Side-chain replacements in a minibinder against a Thiomicrospira toxin

A phenylalanine on a strand of the target, a toxin from Thiomicrospira, marks the binding site. Valine and leucine side chains accompany it, and lysines, arginines and several loops make up much of the remaining surface.

Target sequence: MKIELSPKAQEDLSYIWDYTYHQWGTMQAETYVRNIWHAIESLKSSYNSSQSIDFVRAGYRKIQTGSHVIFFKQASDTITVIRILHQQMDISRHLSTDL

The binder has 94 residues and meets the site mainly through its second helix, with further contacts from the first and third.

Starting sequence: SGNLLARLKNLIKRVKAAIKKHPEYEDLMTDQLLQLDVMIMQLKQIEKDLKTGDEKKKKKAKKRLKSLKKNIKIMEKAVEENEEELEEIEKANQ

The two are predicted to dock like this:
Amino acid sequence: MKIELSPKAQEDLSYIWDYTYHQWGTMQAETYVRNIWHAIESLKSSYNSSQSIDFVRAGYRKIQTGSHVIFFKQASDTITVIRILHQQMDISRHLSTDL
Amino acid sequence: SGNLLARLKNLIKRVKAAIKKHPEYEDLMTDQLLQLDVMIMQLKQIEKDLKTGDEKKKKKAKKRLKSLKKNIKIMEKAVEENEEELEEIEKANQ
Repeated sequence: MKIELSPKAQEDLSYIWDYTYHQWGTMQAETYVRNIWHAIESLKSSYNSSQSIDFVRAGYRKIQTGSHVIFFKQASDTITVIRILHQQMDISRHLSTDL
Repeated sequence: SGNLLARLKNLIKRVKAAIKKHPEYEDLMTDQLLQLDVMIMQLKQIEKDLKTGDEKKKKKAKKRLKSLKKNIKIMEKAVEENEEELEEIEKANQ
């Protein structure tokens, strides 16, 4: 079982680190990001206990960690993390609207 | 608030239909679907907080509900604009 992060999920993680760092400093940012990474790694053994969101997008699942939701899917032997979004995100600032 | 859930689910159905017709935009529209799922999560937390005996949580939940209603309208407009743009692209390809 392999784990991959999409380019957008990598950017999400970088943004989370930057935001947390500016709010609470380096130690909080490192701890919070490490906890997200631990939750992602736990999917290797706990994938089937995650919540399905098939109505939203078939084959996608989610878990929560801290104030974030981790969206992912599995294809073959690979779990791909698609996005890591804040539960309280201001949709008007992060809306994906351009075609 | 049950009305809001129906609106969010309708938006999800509309975005999924657009992906099916125009798979070249799948990445962008999948992002919209995940954002809509977050909005449903926000609505469920708001509904839970409105039922609490904690008046500070209720007051915060009412503010978040007002913001969520505004964001649902913004997303509805964005989805409508995407549908209109895709229809124009379809006509140009005829």

Every structure and binding effect described here is a computational prediction, not a measurement. All replacements are in the binder, and each variant is compared with the parent sequence, the best design up to that point.

For the D31E and Q42W variant, predicted affinity falls sharply relative to the parent sequence. In helix 2, Asp31 forms salt bridges with target Lys8 and Arg83, while Gln42 hydrogen-bonds to the backbone of target Gln87 and Met89. The variant has no reliable bound structure, so either the longer acid or the bulky indole could be responsible.

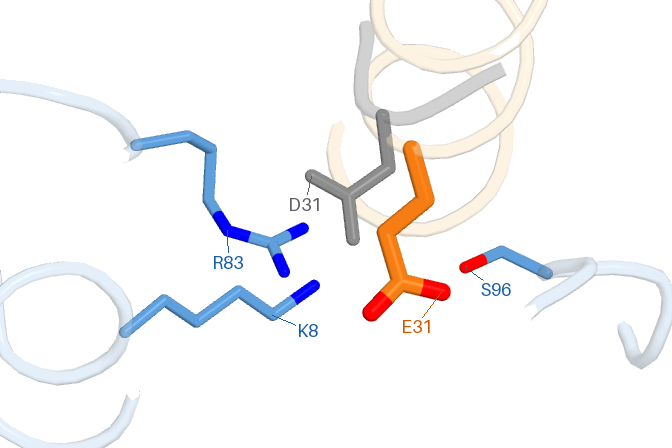
D31E laid onto the parent's pose, with the old side chain gray, the new one orange, and target Lys8, Arg83 and Ser96 blue. Throughout, dashed lines are the polar contacts of just the one model drawn; the discussion ignores those that don't recur across predictions.

Under the K16Q and R64N variant, interaction with the target is predicted to be favoured. Position 16 in helix 1 keeps its hydrogen bond to the backbone of target Phe55, and position 64 in helix 3 still only grazes target Gln88. Elsewhere, binder Asp27 gains a salt bridge to target Arg57. Shedding positive charge may suit this basic site. Both replacements are carried forward.

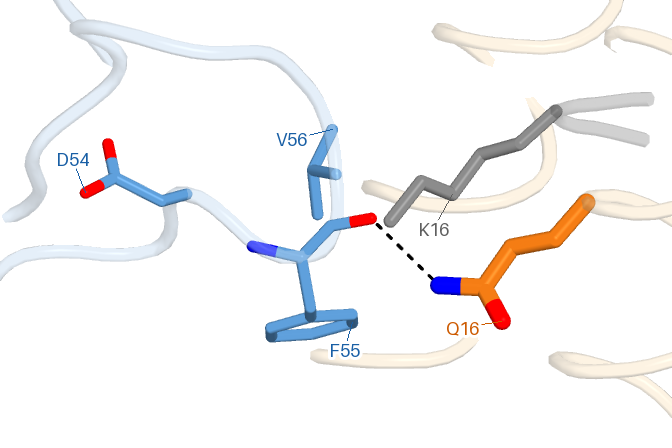
K16Q beside target Asp54, Phe55 and Val56.

As I read the prediction, E26P with L33P is a large loss for binding. In the parent, Glu26 pairs with target Arg57 and Leu33 rests on target Val56. The variant cannot be placed with confidence, plausibly because proline removes these side chains and, at position 33 especially, disrupts helix 2.

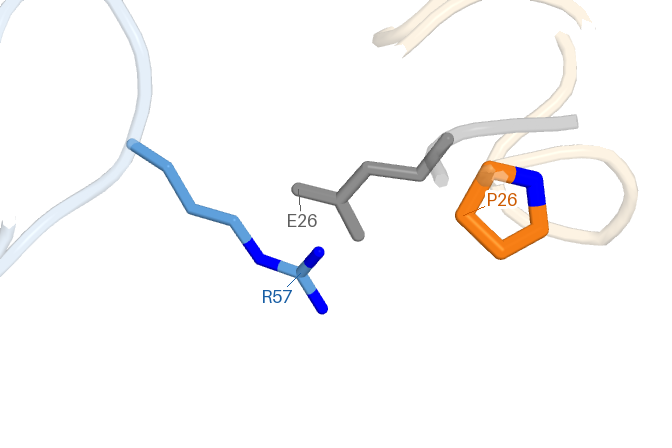
E26P laid onto the parent's pose near target Arg57.

With V38Y in place, modelled binding is weaker than for the parent sequence. Val38 in helix 2 sits against target Phe71, Leu85, Gln87 and Met89. Tyrosine reaches further and hydrogen-bonds to the backbone of target His86 and Gln87, but leaves Met89, and binder Asp27 loses its salt bridge. The ring may be too large to fit without shifting the helix.

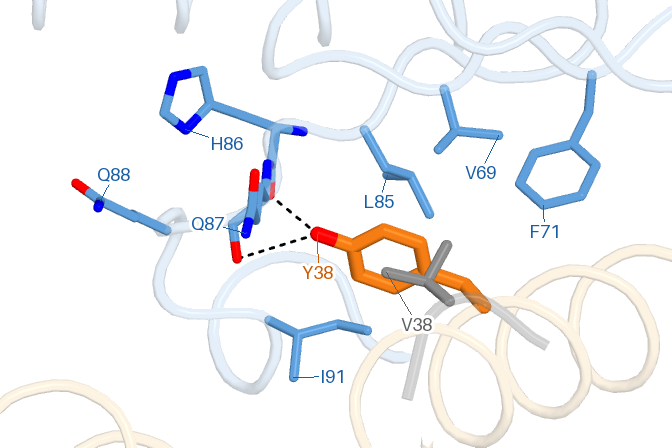
V38Y among target Val69, Phe71, Leu85, His86, Gln87 and Ile91.

The computed affinity conferred by E26Q, L28N, L34E and N71W trails far behind that of the parent sequence. No dependable complex emerges. One suspect is L34E, which puts a charge where helix 2 meets target Val56 and Phe71. However, Glu26 also gives up the charge that pairs with target Arg57, and the other replacements alter residues touching target Leu99 and Ile91.

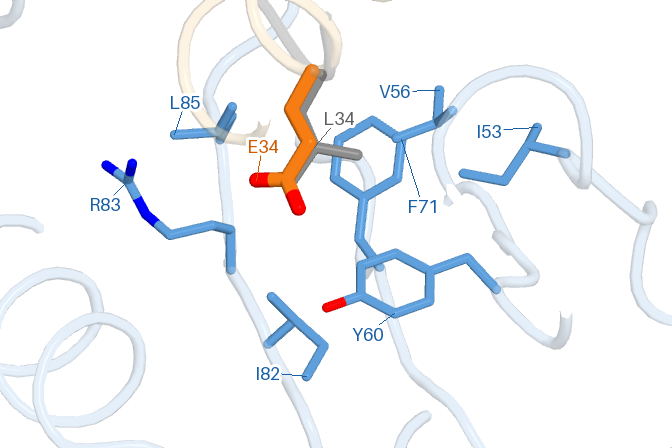
L34E laid onto the parent's pose among target Val56, Tyr60, Phe71 and Arg83.

For the E85Q and E88A variant, predicted affinity stays level. In helix 3, Gln85 lies against target Leu99 as the glutamate does, and position 88 has no lasting contact in either form. Neither charge appears essential, and the parent sequence is kept.

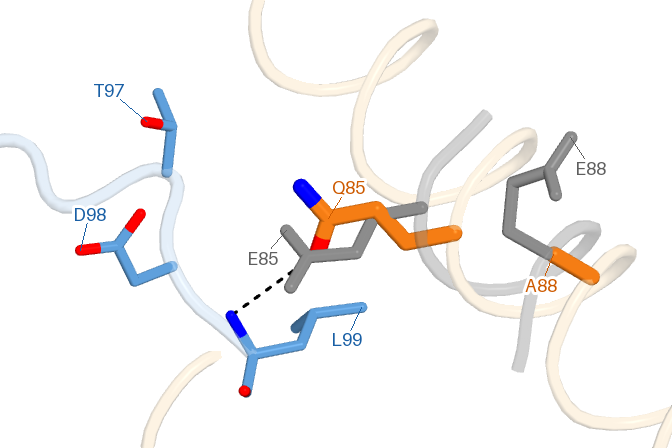
E85Q and E88A with target Thr97, Asp98 and Leu99.

Under the L28H and M41N variant, interaction is expected to be essentially unaffected. In helix 2, His28 keeps the contact with target Leu99 and adds Ser96. Asn41 only brushes target Lys62, whereas methionine covers both Lys62 and Val69. The effects may cancel or may both be small, and neither replacement is kept.

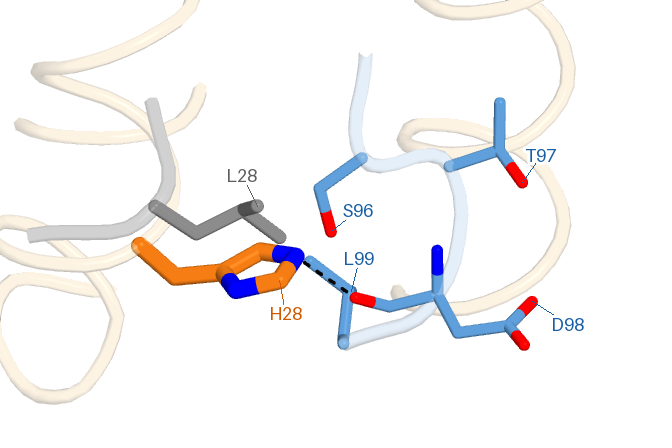
L28H beside target Ser96, Thr97, Asp98 and Leu99.

On the modelled evidence, D27W with N71F is a major loss for binding. Asp27 supplies a salt bridge to target Arg57, and Asn71 in helix 3 hydrogen-bonds to the backbone of target Met89. The aromatic replacements cannot reproduce these interactions, which may explain why no convincing bound arrangement is found.

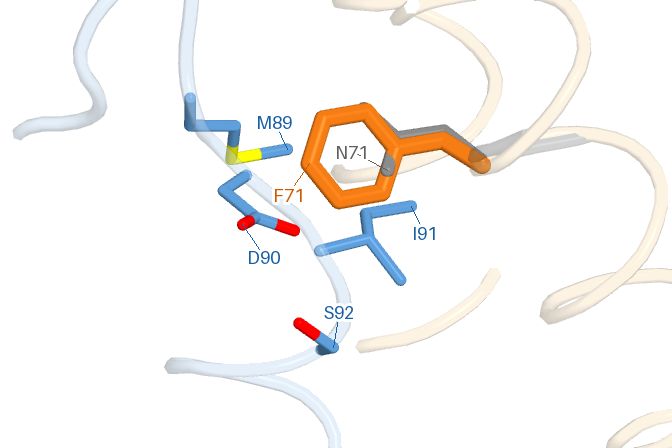
N71F laid onto the parent's pose near target Met89, Asp90, Ile91 and Ser92.

With L33I and M75L in place, predicted binding is weaker than for the parent sequence. Ile33 still touches target Val56. In helix 3, Met75 lies against target Ile91 and Leu95, but leucine scarcely reaches Leu95. The shorter reach is a plausible cause, although a beta-branched residue in helix 2 could also contribute.

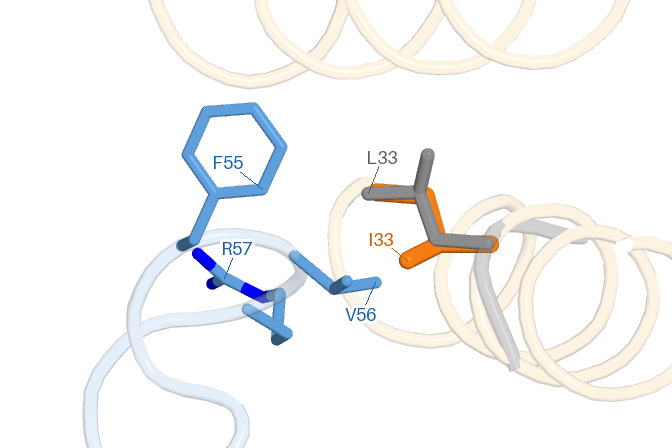
L33I beside target Phe55, Val56 and Arg57.

The affinity computed for D31R with D37L falls far short of the parent's. Arg31 would face target Lys8 and Arg83 with a like charge, and Leu37 cannot keep the aspartate's salt bridge to target Lys62. There is no trustworthy structure for this variant, but lost charge complementarity along helix 2 is a likely explanation.

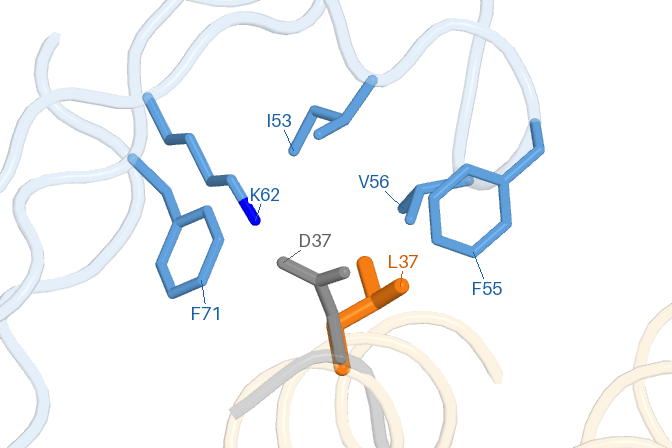
D37L laid onto the parent's pose among target Ile53, Phe55, Val56, Lys62 and Phe71.

For the Q42D variant, predicted affinity rises. In the current parent, Gln42 touches and hydrogen-bonds to target Gln88. Aspartate contacts both Gln87 and Gln88, hydrogen-bonding to the former and to the backbone of the latter. A short acceptor seems to fit this loop well, even though binder Gln35 and Val38 lose contact with target Met89. Asp42 joins the parent sequence.

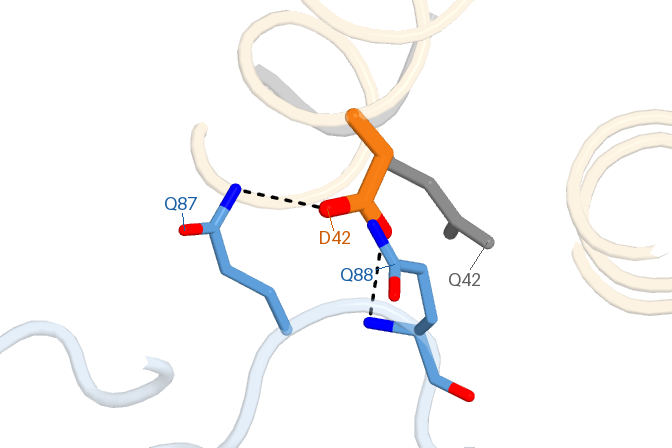
Q42D beside target Gln87 and Gln88.

Under the D37F variant, interaction is predicted to be strongly disfavoured. Asp37 touches target Phe55 and pairs with Lys62. Phenylalanine spreads across target Ile53, Phe55, Val56, Lys62 and Phe71, but forfeits the salt bridge. Extra nonpolar contact apparently cannot replace that charge pair, a reading consistent with the earlier variant containing D37L.

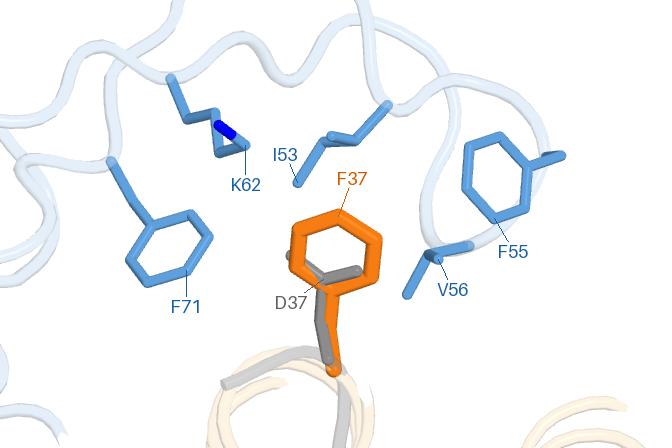
D37F among target Ile53, Phe55, Val56, Lys62 and Phe71.

I read Q35Y with E85Q as a predicted gain for binding. Gln35 in helix 2 only skims the surface, whereas tyrosine settles against target Leu85, Met89, Ile91, His94 and Leu95 and hydrogen-bonds to Arg83 and the His94 backbone. Binder Gln85, Glu81 and Asn82 gain hydrogen bonds to target Thr97. Since E85Q makes little difference alongside E88A, tyrosine is the likelier contributor, though it is not tested alone. Both replacements are carried forward.

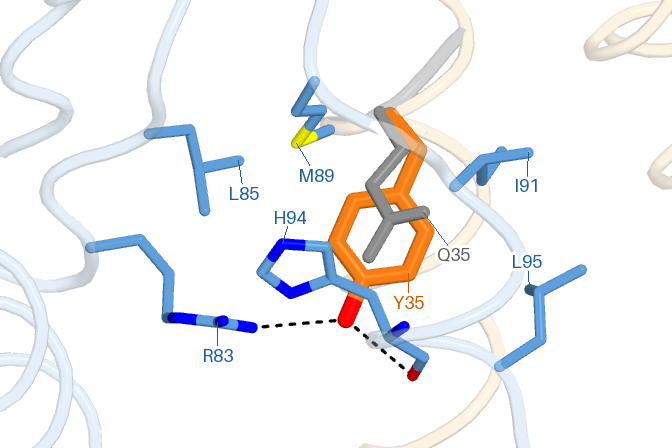
Q35Y among target Arg83, Leu85, Met89, Ile91, His94 and Leu95.

With Y35Q and L86H in place, computed binding is weaker than for the parent sequence. Gln35 retains only target Leu95 from the tyrosine's contacts, and His86 in helix 3 loses the leucine's hold on target Leu99. The hydrogen bonds to target Thr97 also disappear. This fits a role for Tyr35, but L86H may share the cost.

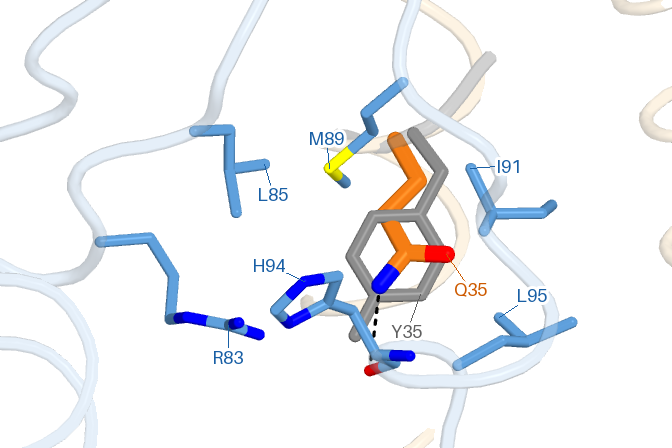
Y35Q among target Arg83, Leu85, Met89, Ile91, His94 and Leu95.

The predicted affinity conferred by T30D roughly equals that of the parent sequence. Thr30 in helix 2 rests on target Tyr60, while aspartate hydrogen-bonds to it and forms a salt bridge with target Arg57. Binder Asp27 loses its own bridge to that arginine, so one charge pair may simply replace another. Thr30 stays.

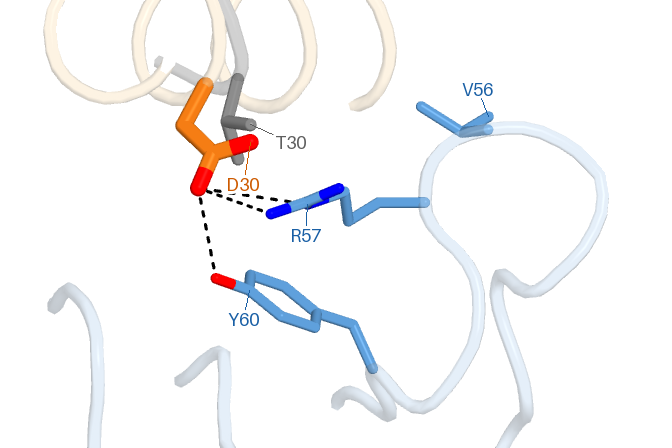
T30D beside target Val56, Arg57 and Tyr60.

For the I19L, L28K, Q32N and N82H variant, modelled affinity rises. Leu19 in helix 1 reaches target Arg57, where isoleucine has no steady contact. Lys28 turns a glancing approach into contact with target Leu99 and a hydrogen bond to the Asp98 backbone, while Asn32 remains peripheral. His82 exchanges a backbone hydrogen bond to target Thr97 for one to Ser96 and leans on Thr97 and Leu99. Their contributions cannot be separated, and all four are kept.

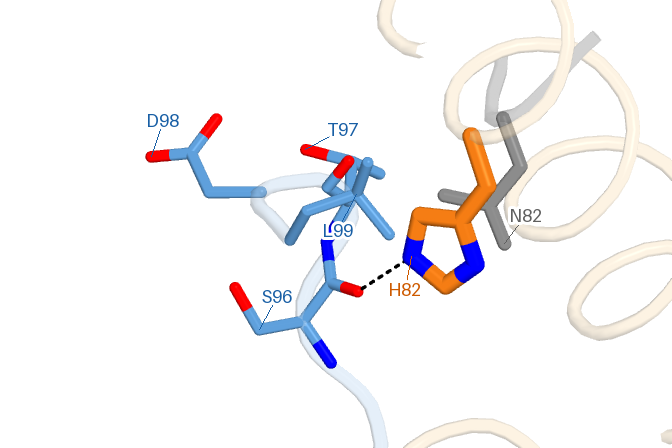
N82H beside target Ser96, Thr97, Asp98 and Leu99.

This variant is the best design overall, carrying K16Q, I19L, L28K, Q32N, Q35Y, Q42D, R64N, N82H and E85Q. It is predicted to bind far better than the starting design, and its interface is modelled with confidence.

Final sequence: SGNLLARLKNLIKRVQAALKKHPEYEDKMTDNLLYLDVMIMDLKQIEKDLKTGDEKKKKKAKKNLKSLKKNIKIMEKAVEEHEEQLEEIEKANQ

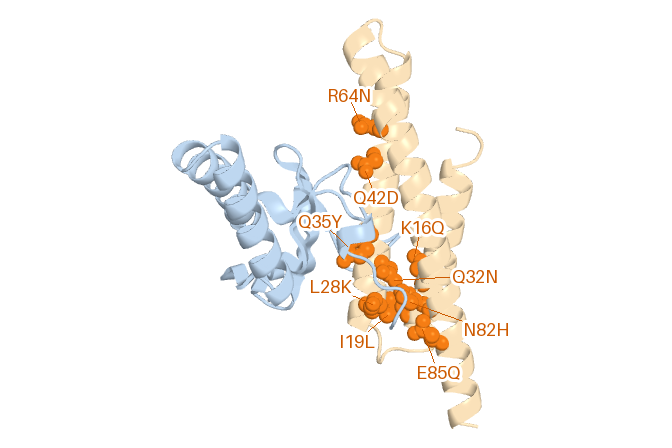
The final complex, with the target pale blue, the binder pale orange and side chains that differ from the start as orange spheres.

The predictions favour an unbroken helix 2 with a nonpolar centre and acidic flanks. Binder Leu34 and the compact Val38 cover target Phe71, and Tyr35 offers both a ring for the surface around target Ile91 and a hydroxyl for Arg83. Binder Glu26 pairs with target Arg57, Asp31 with target Lys8 and Arg83, and Asp37 with target Lys62, while Asp42 suits the target's Gln88 loop. The evidence is most direct at positions 37, 38 and 42, where single replacements change the outcome.

Around this core, the favoured designs use Gln16 and Asn71 to hydrogen-bond to the target backbone, Met75 to reach target Ile91 and Leu95, and Lys28, His82, Gln85 and Leu86 to hold the target's C-terminal tail, although these preferences rest on combined replacements. Positions 30, 41 and 88 appear more tolerant. The predictions disfavour the aromatic rings tried at 37 and 38, despite their added contacts. With less certainty about the individual cause, they also argue against prolines in helix 2, a charge at 34, a positive charge at 31, and bulky aromatics at 27, 42 and 71.